# A nanobody against a Novosphingobium monooxygenase

A phenylalanine on a helix of the target, an antibiotic biosynthesis monooxygenase from Novosphingobium, lay against a cluster of aromatic side chains from the starting nanobody.

Target sequence: MTFAKQYVLTAAEDKVTDLKLALLALAIRVRSIPGASGVEVLQDRDDPANFLFIEHWDSAEAHQSGGKLLGKEAFAPIMGAIGAPPKAYSLDSLMD

Starting nanobody: EVQLVESGGGLVQAGGSLRLSCVASGITRDDNPMAWYRQPPGNERDWVATIFFSFGIYADSVKGRFTVSRDNAKNTLYLQMNSLEPEDTATYYCWDNGRRIWGQGTLVTVSS

The predicted pose of the binder on its target:
Amino acid sequence: MTFAKQYVLTAAEDKVTDLKLALLALAIRVRSIPGASGVEVLQDRDDPANFLFIEHWDSAEAHQSGGKLLGKEAFAPIMGAIGAPPKAYSLDSLMD
Amino acid sequence: EVQLVESGGGLVQAGGSLRLSCVASGITRDDNPMAWYRQPPGNERDWVATIFFSFGIYADSVKGRFTVSRDNAKNTLYLQMNSLEPEDTATYYCWDNGRRIWGQGTLVTVSS
């Protein structure tokens, strides 16, 4: 069963562009990891401070191994740009 | 089946410090946020601090006074509370975002 990891992230005041750029940079890094099958970076049209970051993986095990490769520095720019508690979801992909 | 158990609450004088612990009965992971919330007497539950990976974020009312940390080897979330004020009096709850479960809470009373 393919796996998805979704993050819901809200930019801090005056940090919308910072968060957008940080997420796009992270997406490039995630796409290069063995077992990653895609990344979506989405911005809410009605609340531009709100973002979804969705990673698609071949399996939950692939995601766990890929996380080790990214390391703690990968999320530092994101954490510097958010102004609300992030939410994370571990999901089964119901479509291929 | 996974449970969160808070401890470390108690009575403390204003200006004092406390360290809260939240022990999970299951594995904690960096990629799932964990958080502290608090419920003052007669009020709604308010967000205090969240840890995601090794990074903490804080409500404005506690910035510079509280520090959240996590030890995944012990499946434990911590809240170091310094320079406590009477307004910090509340039941403090641990929240596991990945499992969407709450702990039972631990009472902190700050006397003036």
């Amino acid at each position: 069963m393919t796996f998805a990891k979704q993050y819901v992230l809200t930019a801090a005041e005056d940090k919308v562009t910072d968060l957008k750029l940080a997420l796009l940079a992270l997406a490039i890094r995630v796409r290069s990891i063995p077992g990653a099958s895609g990344v979506e970076v989405l911005q809410d049209r009605d609340d531009p401070a709100n973002f979804l970051f969705i990673e698609h993986w071949d399996s939950a095990e692939a995601h766990q191994s890929g996380g080790k490769l990214l390391g703690k520095e990968a999320f530092a720019p994101i954490m510097g740009a958010i102004g609300a508690p992030p939410k994370a979801y571990s999901l089964d992909s119901l479509m291929d | 089946e996974v449970q969160l158990v808070e401890s470390g609450g108690g009575l403390v004088q204003a200006g004092g410090s406390l360290r809260l612990s939240c022990v999970a009965s299951g594995i904690t992971r960096d990629d799932n946020p964990m958080a502290w919330y608090r419920q003052p007497p007669g009020n709604e539950r308010d967000w205090v601090a969240t840890i995601f990976f090794s990074f903490g974020i804080y409500a404005d009312s506690v910035k510079g006074r509280f520090t959240v940390s996590r030890d995944n080897a012990k499946n434990t979330l911590y809240l170091q509370m310094n320079s406590l004020e009477p307004e910090d009096t509340a039941t403090y709850y641990c929240w596991d975002n990945g499992r969407r479960i709450w702990g039972q809470g631990t009472l902190v009373t700050v006397s003036s």

That residue, target Phe75, formed a nonpolar patch with Tyr7, Met79 and Pro86, near strands carrying Lys5 and Lys87. Numbering is sequential along each chain and follows no antibody scheme. All structures and binding effects here were model predictions, and experiments might show otherwise. Every mutation was in the binder, and each mutant was built on and compared with the template, the best design so far.

## Asn97Tyr

Asn97 in CDR3 touched target Lys87 and hydrogen-bonded to the backbone of Ala88. Against the template, Asn97Tyr was predicted to bind far more weakly. No reliable complex emerged, perhaps because a bulky ring could not replace a short polar group so close to the target strand.

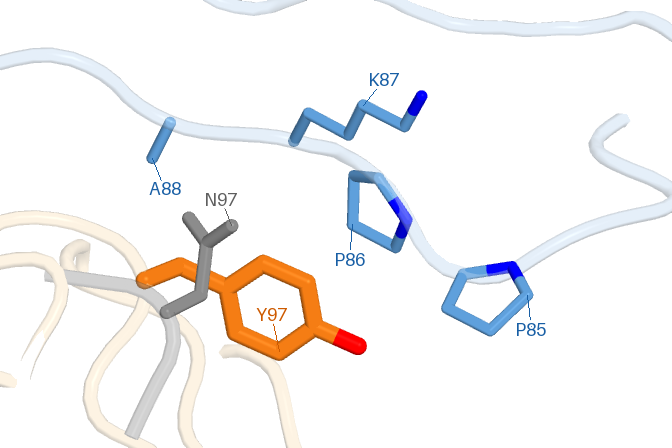
Asn97Tyr near target Lys87 and Ala88, with the old side chain gray, the new one orange and target residues blue. Throughout, dashed lines are the polar contacts of just the one model drawn; a bond that most other predictions lack is treated as absent in the text.

## Pro33Ile/Gly98Ser

Pro33 in CDR1 rested on target Pro86 and Ala88, while Gly98 in CDR3 had no lasting contact. Under Pro33Ile/Gly98Ser, the modelled interface became weaker. Ile33 reached only Pro86, and Ser98 stayed unengaged. Contacts appeared elsewhere with target Lys72, Ala84 and Pro86, but binder Asp31 and Asn32 both let go of Lys5. CDR1 may have shifted, though neither mutation could be blamed individually.

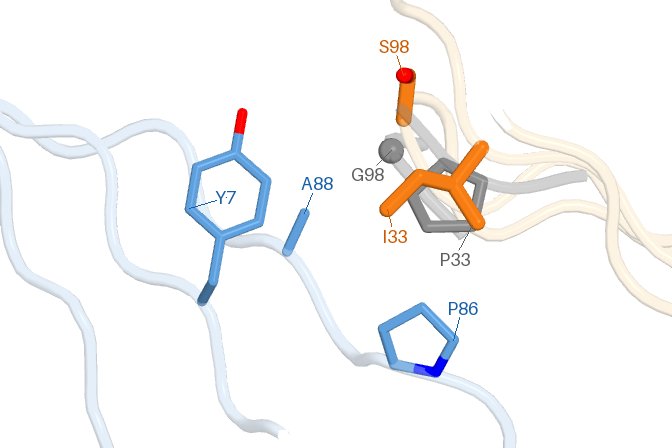
Pro33Ile/Gly98Ser with target Tyr7, Pro86 and Ala88.

## Asp31Ser

Asp31 in CDR1 lay against target Lys5 and formed a salt bridge with it. With Asp31Ser, predicted recognition of the target deteriorated. Serine only grazed Lys5, Tyr7, His63 and Ala88, and its neutral hydroxyl probably could not make up for the lost charge pair.

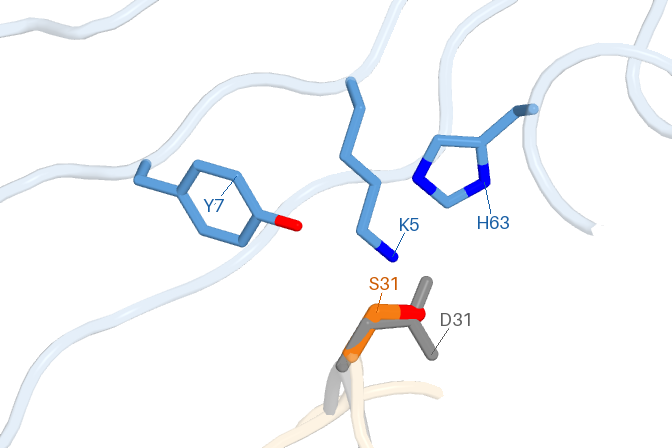
Asp31Ser with target Lys5, Tyr7 and His63.

## Phe52Ile

Phe52 in CDR2 sat among target Tyr7, Phe75, Met79 and Pro86. Phe52Ile sharply lowered the computed affinity, and the mutant had no dependable placement. Isoleucine is also hydrophobic, so its shorter, beta-branched shape was the likelier problem.

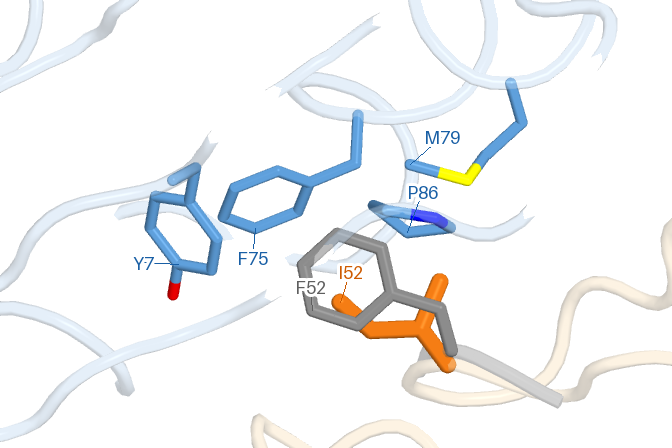
Phe52Ile among target Tyr7, Phe75, Met79 and Pro86.

## Phe53Lys

Phe53 in CDR2 leaned on target Phe75. A binder carrying Phe53Lys was expected to underperform the template by a wide margin. Its binding mode was uncertain, plausibly because a charged amine suited the aromatic surface poorly.

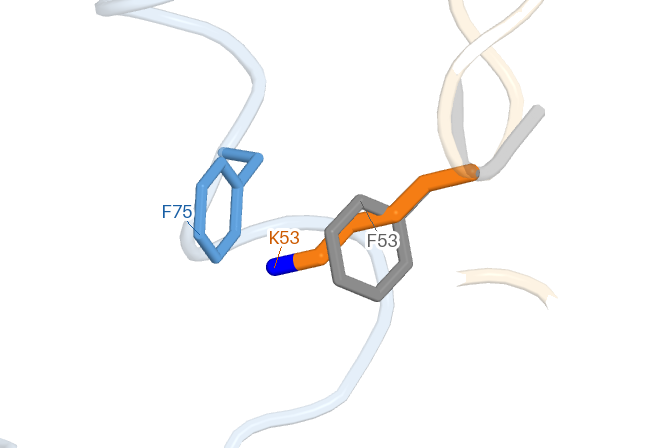
Phe53Lys beside target Phe75, with the mutant laid onto the template's pose.

## Asn32Phe/Pro33Gly

In CDR1, Asn32 hydrogen-bonded to target Lys5, and Pro33 covered Pro86 and Ala88. Compared with the template, Asn32Phe/Pro33Gly bound far more weakly in the prediction. No convincing complex formed. Losing the hydrogen bond, loosening the loop with glycine, or both could have been responsible.

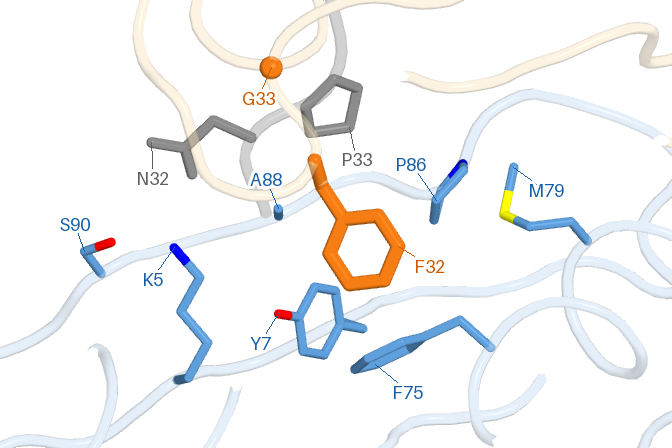
Asn32Phe/Pro33Gly near target Lys5, Tyr7, Pro86 and Ala88.

## Phe55Arg

Phe55 in CDR2 lay along target Phe75, Ala76 and Met79. Under Phe55Arg, the predicted interface became much weaker. The mutant found no trustworthy position, probably because it brought a positive charge to a nonpolar helix face near target Lys72.

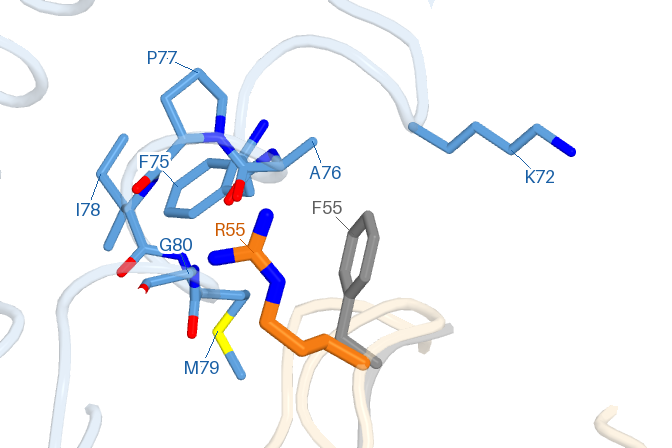
Phe55Arg, laid onto the template's pose, near target Lys72, Phe75, Ala76 and Met79.

## Asp31Thr/Ile57Thr

Asp31 supplied the salt bridge to target Lys5, while Ile57 in CDR2 brushed Met79, Ile82 and the Ala84 to Pro86 loop. With Asp31Thr/Ile57Thr, modelled recognition deteriorated severely. The complex was too uncertain to interpret, and this mutant could not separate the lost charge from the added polarity at position 57.

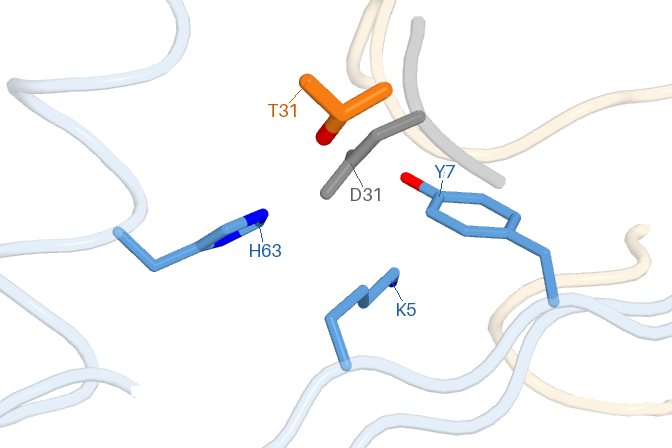
The Asp31Thr mutation with target Lys5, Tyr7 and His63.

## Asp31Thr

Here Asp31, the partner of target Lys5, was changed alone. Asp31Thr greatly lowered predicted affinity. Thr31 touched target His63 instead, and binder Phe55 and Ile57 gained contacts with Lys72 and Ile82. As with serine, the missing salt bridge was the likely cause, although the contacts did not explain why threonine fared worse.

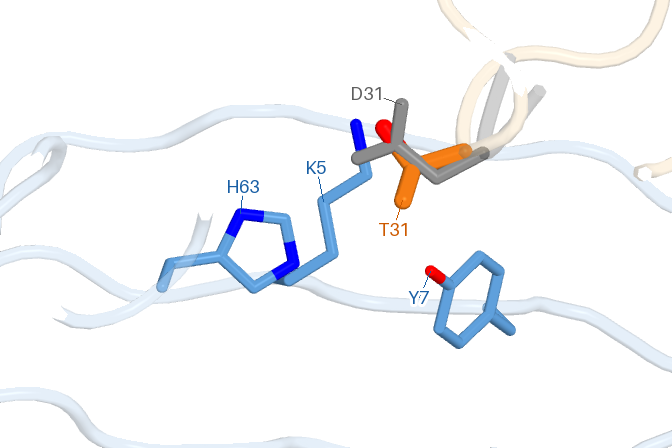
Asp31Thr beside target Lys5, Tyr7 and His63.

## Phe52Met

The ring of Phe52 contacted target Tyr7, Phe75, Met79 and Pro86. With Phe52Met included, the binder was predicted to outbind the template. Met52 gave up Phe75 but kept the others. A long, flexible, unbranched side chain may have fitted this spot better than either a rigid ring or isoleucine. This mutant became the template.

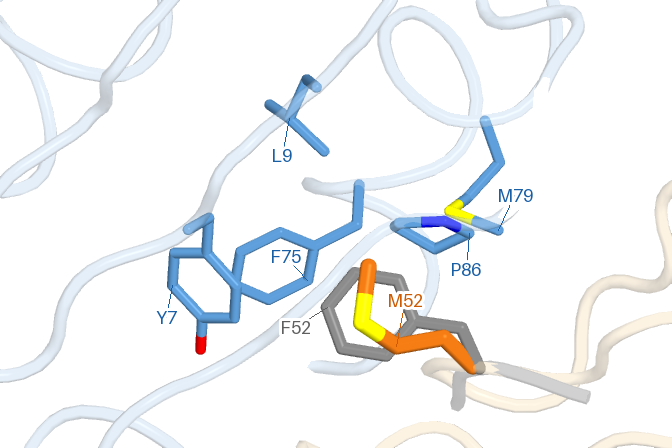
Phe52Met among target Tyr7, Leu9, Phe75, Met79 and Pro86.

## Phe53Tyr

In the new template, Phe53 touched target Tyr7 as well as Phe75. Relative to that design, Phe53Tyr was computed to bind far more weakly. Tyr53 retained only Phe75. Together with the lysine result, this suggested that the spot tolerated a polar tip poorly, even on an aromatic ring.

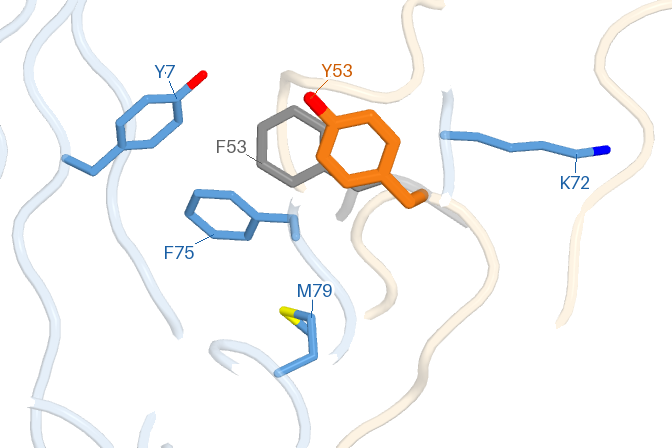
Phe53Tyr near target Tyr7, Lys72, Phe75 and Met79.

## Arg29Pro

Arg29 in CDR1 only skimmed target Gln64. Under Arg29Pro, the modelled interface was neither clearly stronger nor weaker. Pro29 had no persistent contact, while binder Asp31 gained a hydrogen bond to target His63. The position seemed peripheral, and the mutation was not kept.

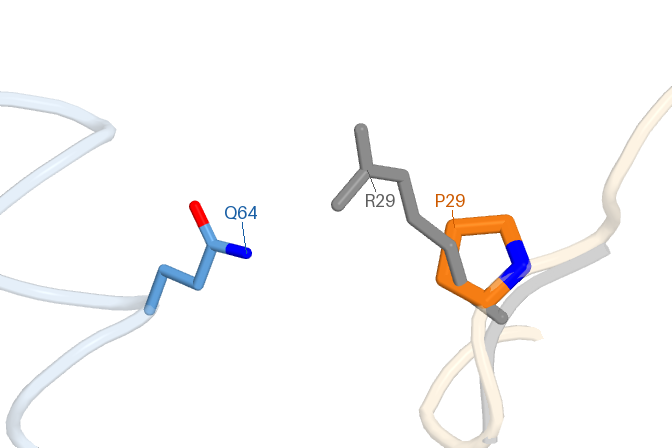
Arg29Pro beside target Gln64.

## Met52Gln/Arg100Met

Met52 nestled against target Tyr7, Met79 and Pro86, and Arg100 in CDR3 lay on Tyr89. Once Met52Gln/Arg100Met was made, predicted recognition deteriorated steeply. No credible complex remained. An amide in the nonpolar patch could have been costly, but so could losing the arginine.

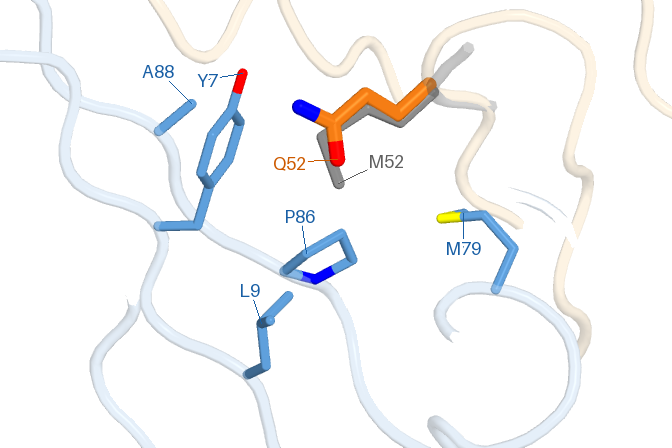
Met52Gln, laid onto the template's pose, near target Tyr7, Met79 and Pro86.

## Asn97Asp

In this template, Asn97 hydrogen-bonded to the backbone of target Ala88. Asn97Asp raised the computed affinity. Asp97 kept that bond and also lay against target Lys87. Unlike tyrosine, aspartate preserved the residue's size, and its charge probably suited the lysine, though no salt bridge was seen. The mutation joined Phe52Met in the template.

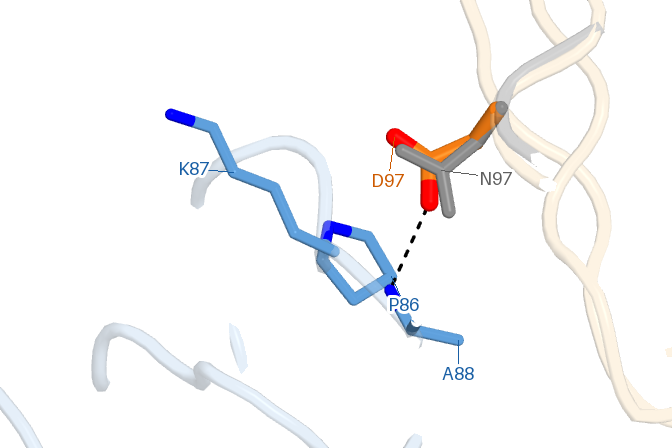
Asn97Asp with target Pro86, Lys87 and Ala88.

## Ser54Asp/Phe55Leu

In CDR2, Ser54 hydrogen-bonded to target Lys72, and Phe55 now touched Ala76 and Met79. With Ser54Asp/Phe55Leu, the binder was expected to outbind the template. Asp54 rested against Lys72 with a backbone hydrogen bond, and Leu55 spanned Lys72, Phe75, Ala76 and Met79. Binder Asp30 lost its salt bridge to Lys72. An acid near the lysine, a better nonpolar fit, or both may have helped, and the pair was carried forward.

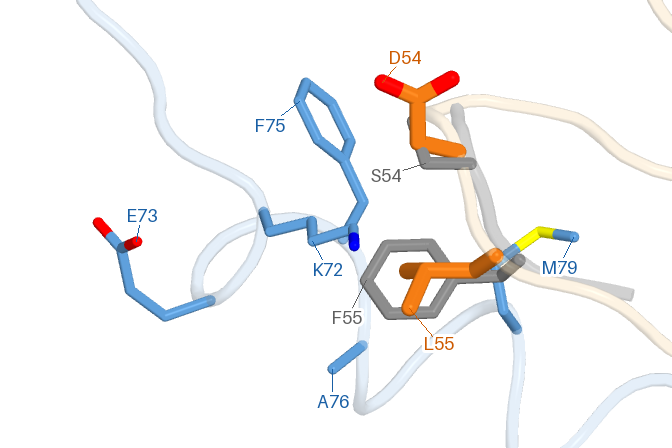
Ser54Asp/Phe55Leu along target Lys72, Phe75, Ala76 and Met79.

## Asn32Arg

Asn32 still hydrogen-bonded to target Lys5. Versus the template, the Asn32Arg mutant showed far weaker predicted binding. Arg32 made no stable contact, and binder Asp97 slipped off target Lys87. A long cation was probably a poor substitute for a small hydrogen-bond acceptor beside a lysine.

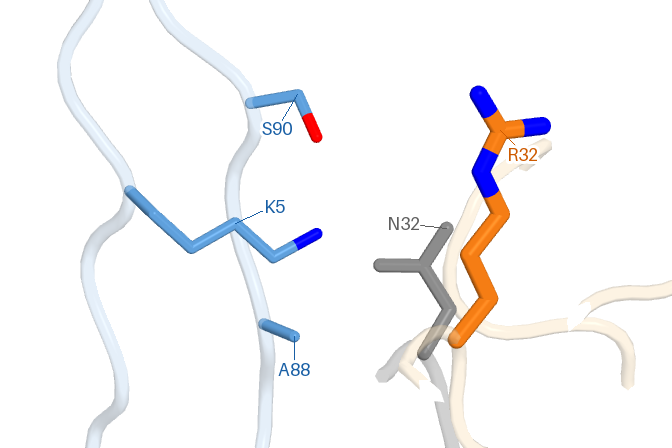
Asn32Arg near target Lys5, Ala88 and Ser90.

## Ile57Val

Ile57 by now contacted target Met79 and Ile82. Under Ile57Val, the computed interface stayed about as strong. Val57 held Ile82 but no longer reached Met79, suggesting that the latter contact added little. The template kept isoleucine.

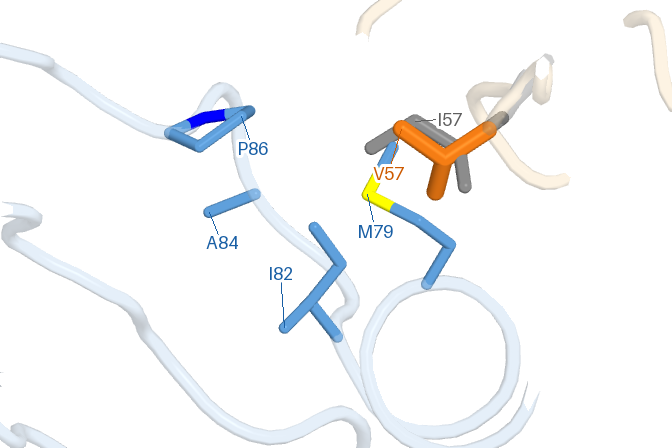
Ile57Val near target Met79, Ile82, Ala84 and Pro86.

## The final design

The best design overall carried Phe52Met/Ser54Asp/Phe55Leu/Asn97Asp. It was predicted to bind far better than the starting nanobody, with a confidently modelled interface.

Final sequence: EVQLVESGGGLVQAGGSLRLSCVASGITRDDNPMAWYRQPPGNERDWVATIMFDLGIYADSVKGRFTVSRDNAKNTLYLQMNSLEPEDTATYYCWDDGRRIWGQGTLVTVSS

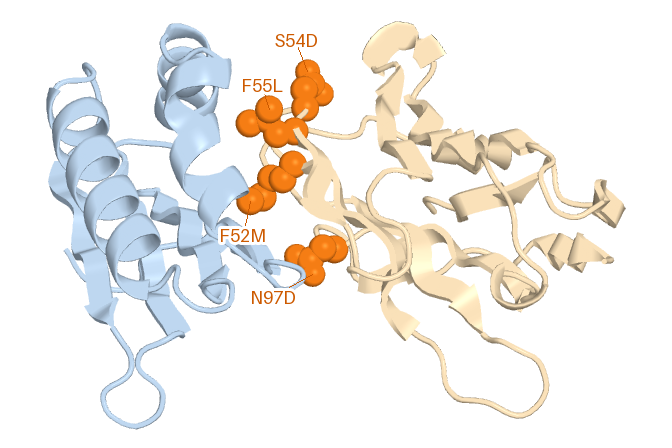
The whole final complex, with the target pale blue, the binder pale orange and side chains that differ from the start as orange spheres.

## What the target wants from a binder

The predictions favored nonpolar side chains of the right shape over target Tyr7, Phe75, Met79 and Pro86. In the binder, that meant methionine at 52, phenylalanine at 53 and leucine at 55, the last tested only together with Asp54. Isoleucine and valine served similarly at 57. Binder Pro33, Trp47 and Thr50 covered target Pro85 to Ala88, and Arg100 met Ala88 and Tyr89, but none was tested alone.

Around that core, the predictions favored short acidic or polar residues facing the target's lysines: Asp31 and Asn32 at Lys5, Asp97 at Lys87 and the Ala88 backbone, and possibly Asp54 at Lys72. They argued against neutral replacements at 31, positive charge at 32, 53 or 55, isoleucine at 52, and tyrosine at 53 or 97.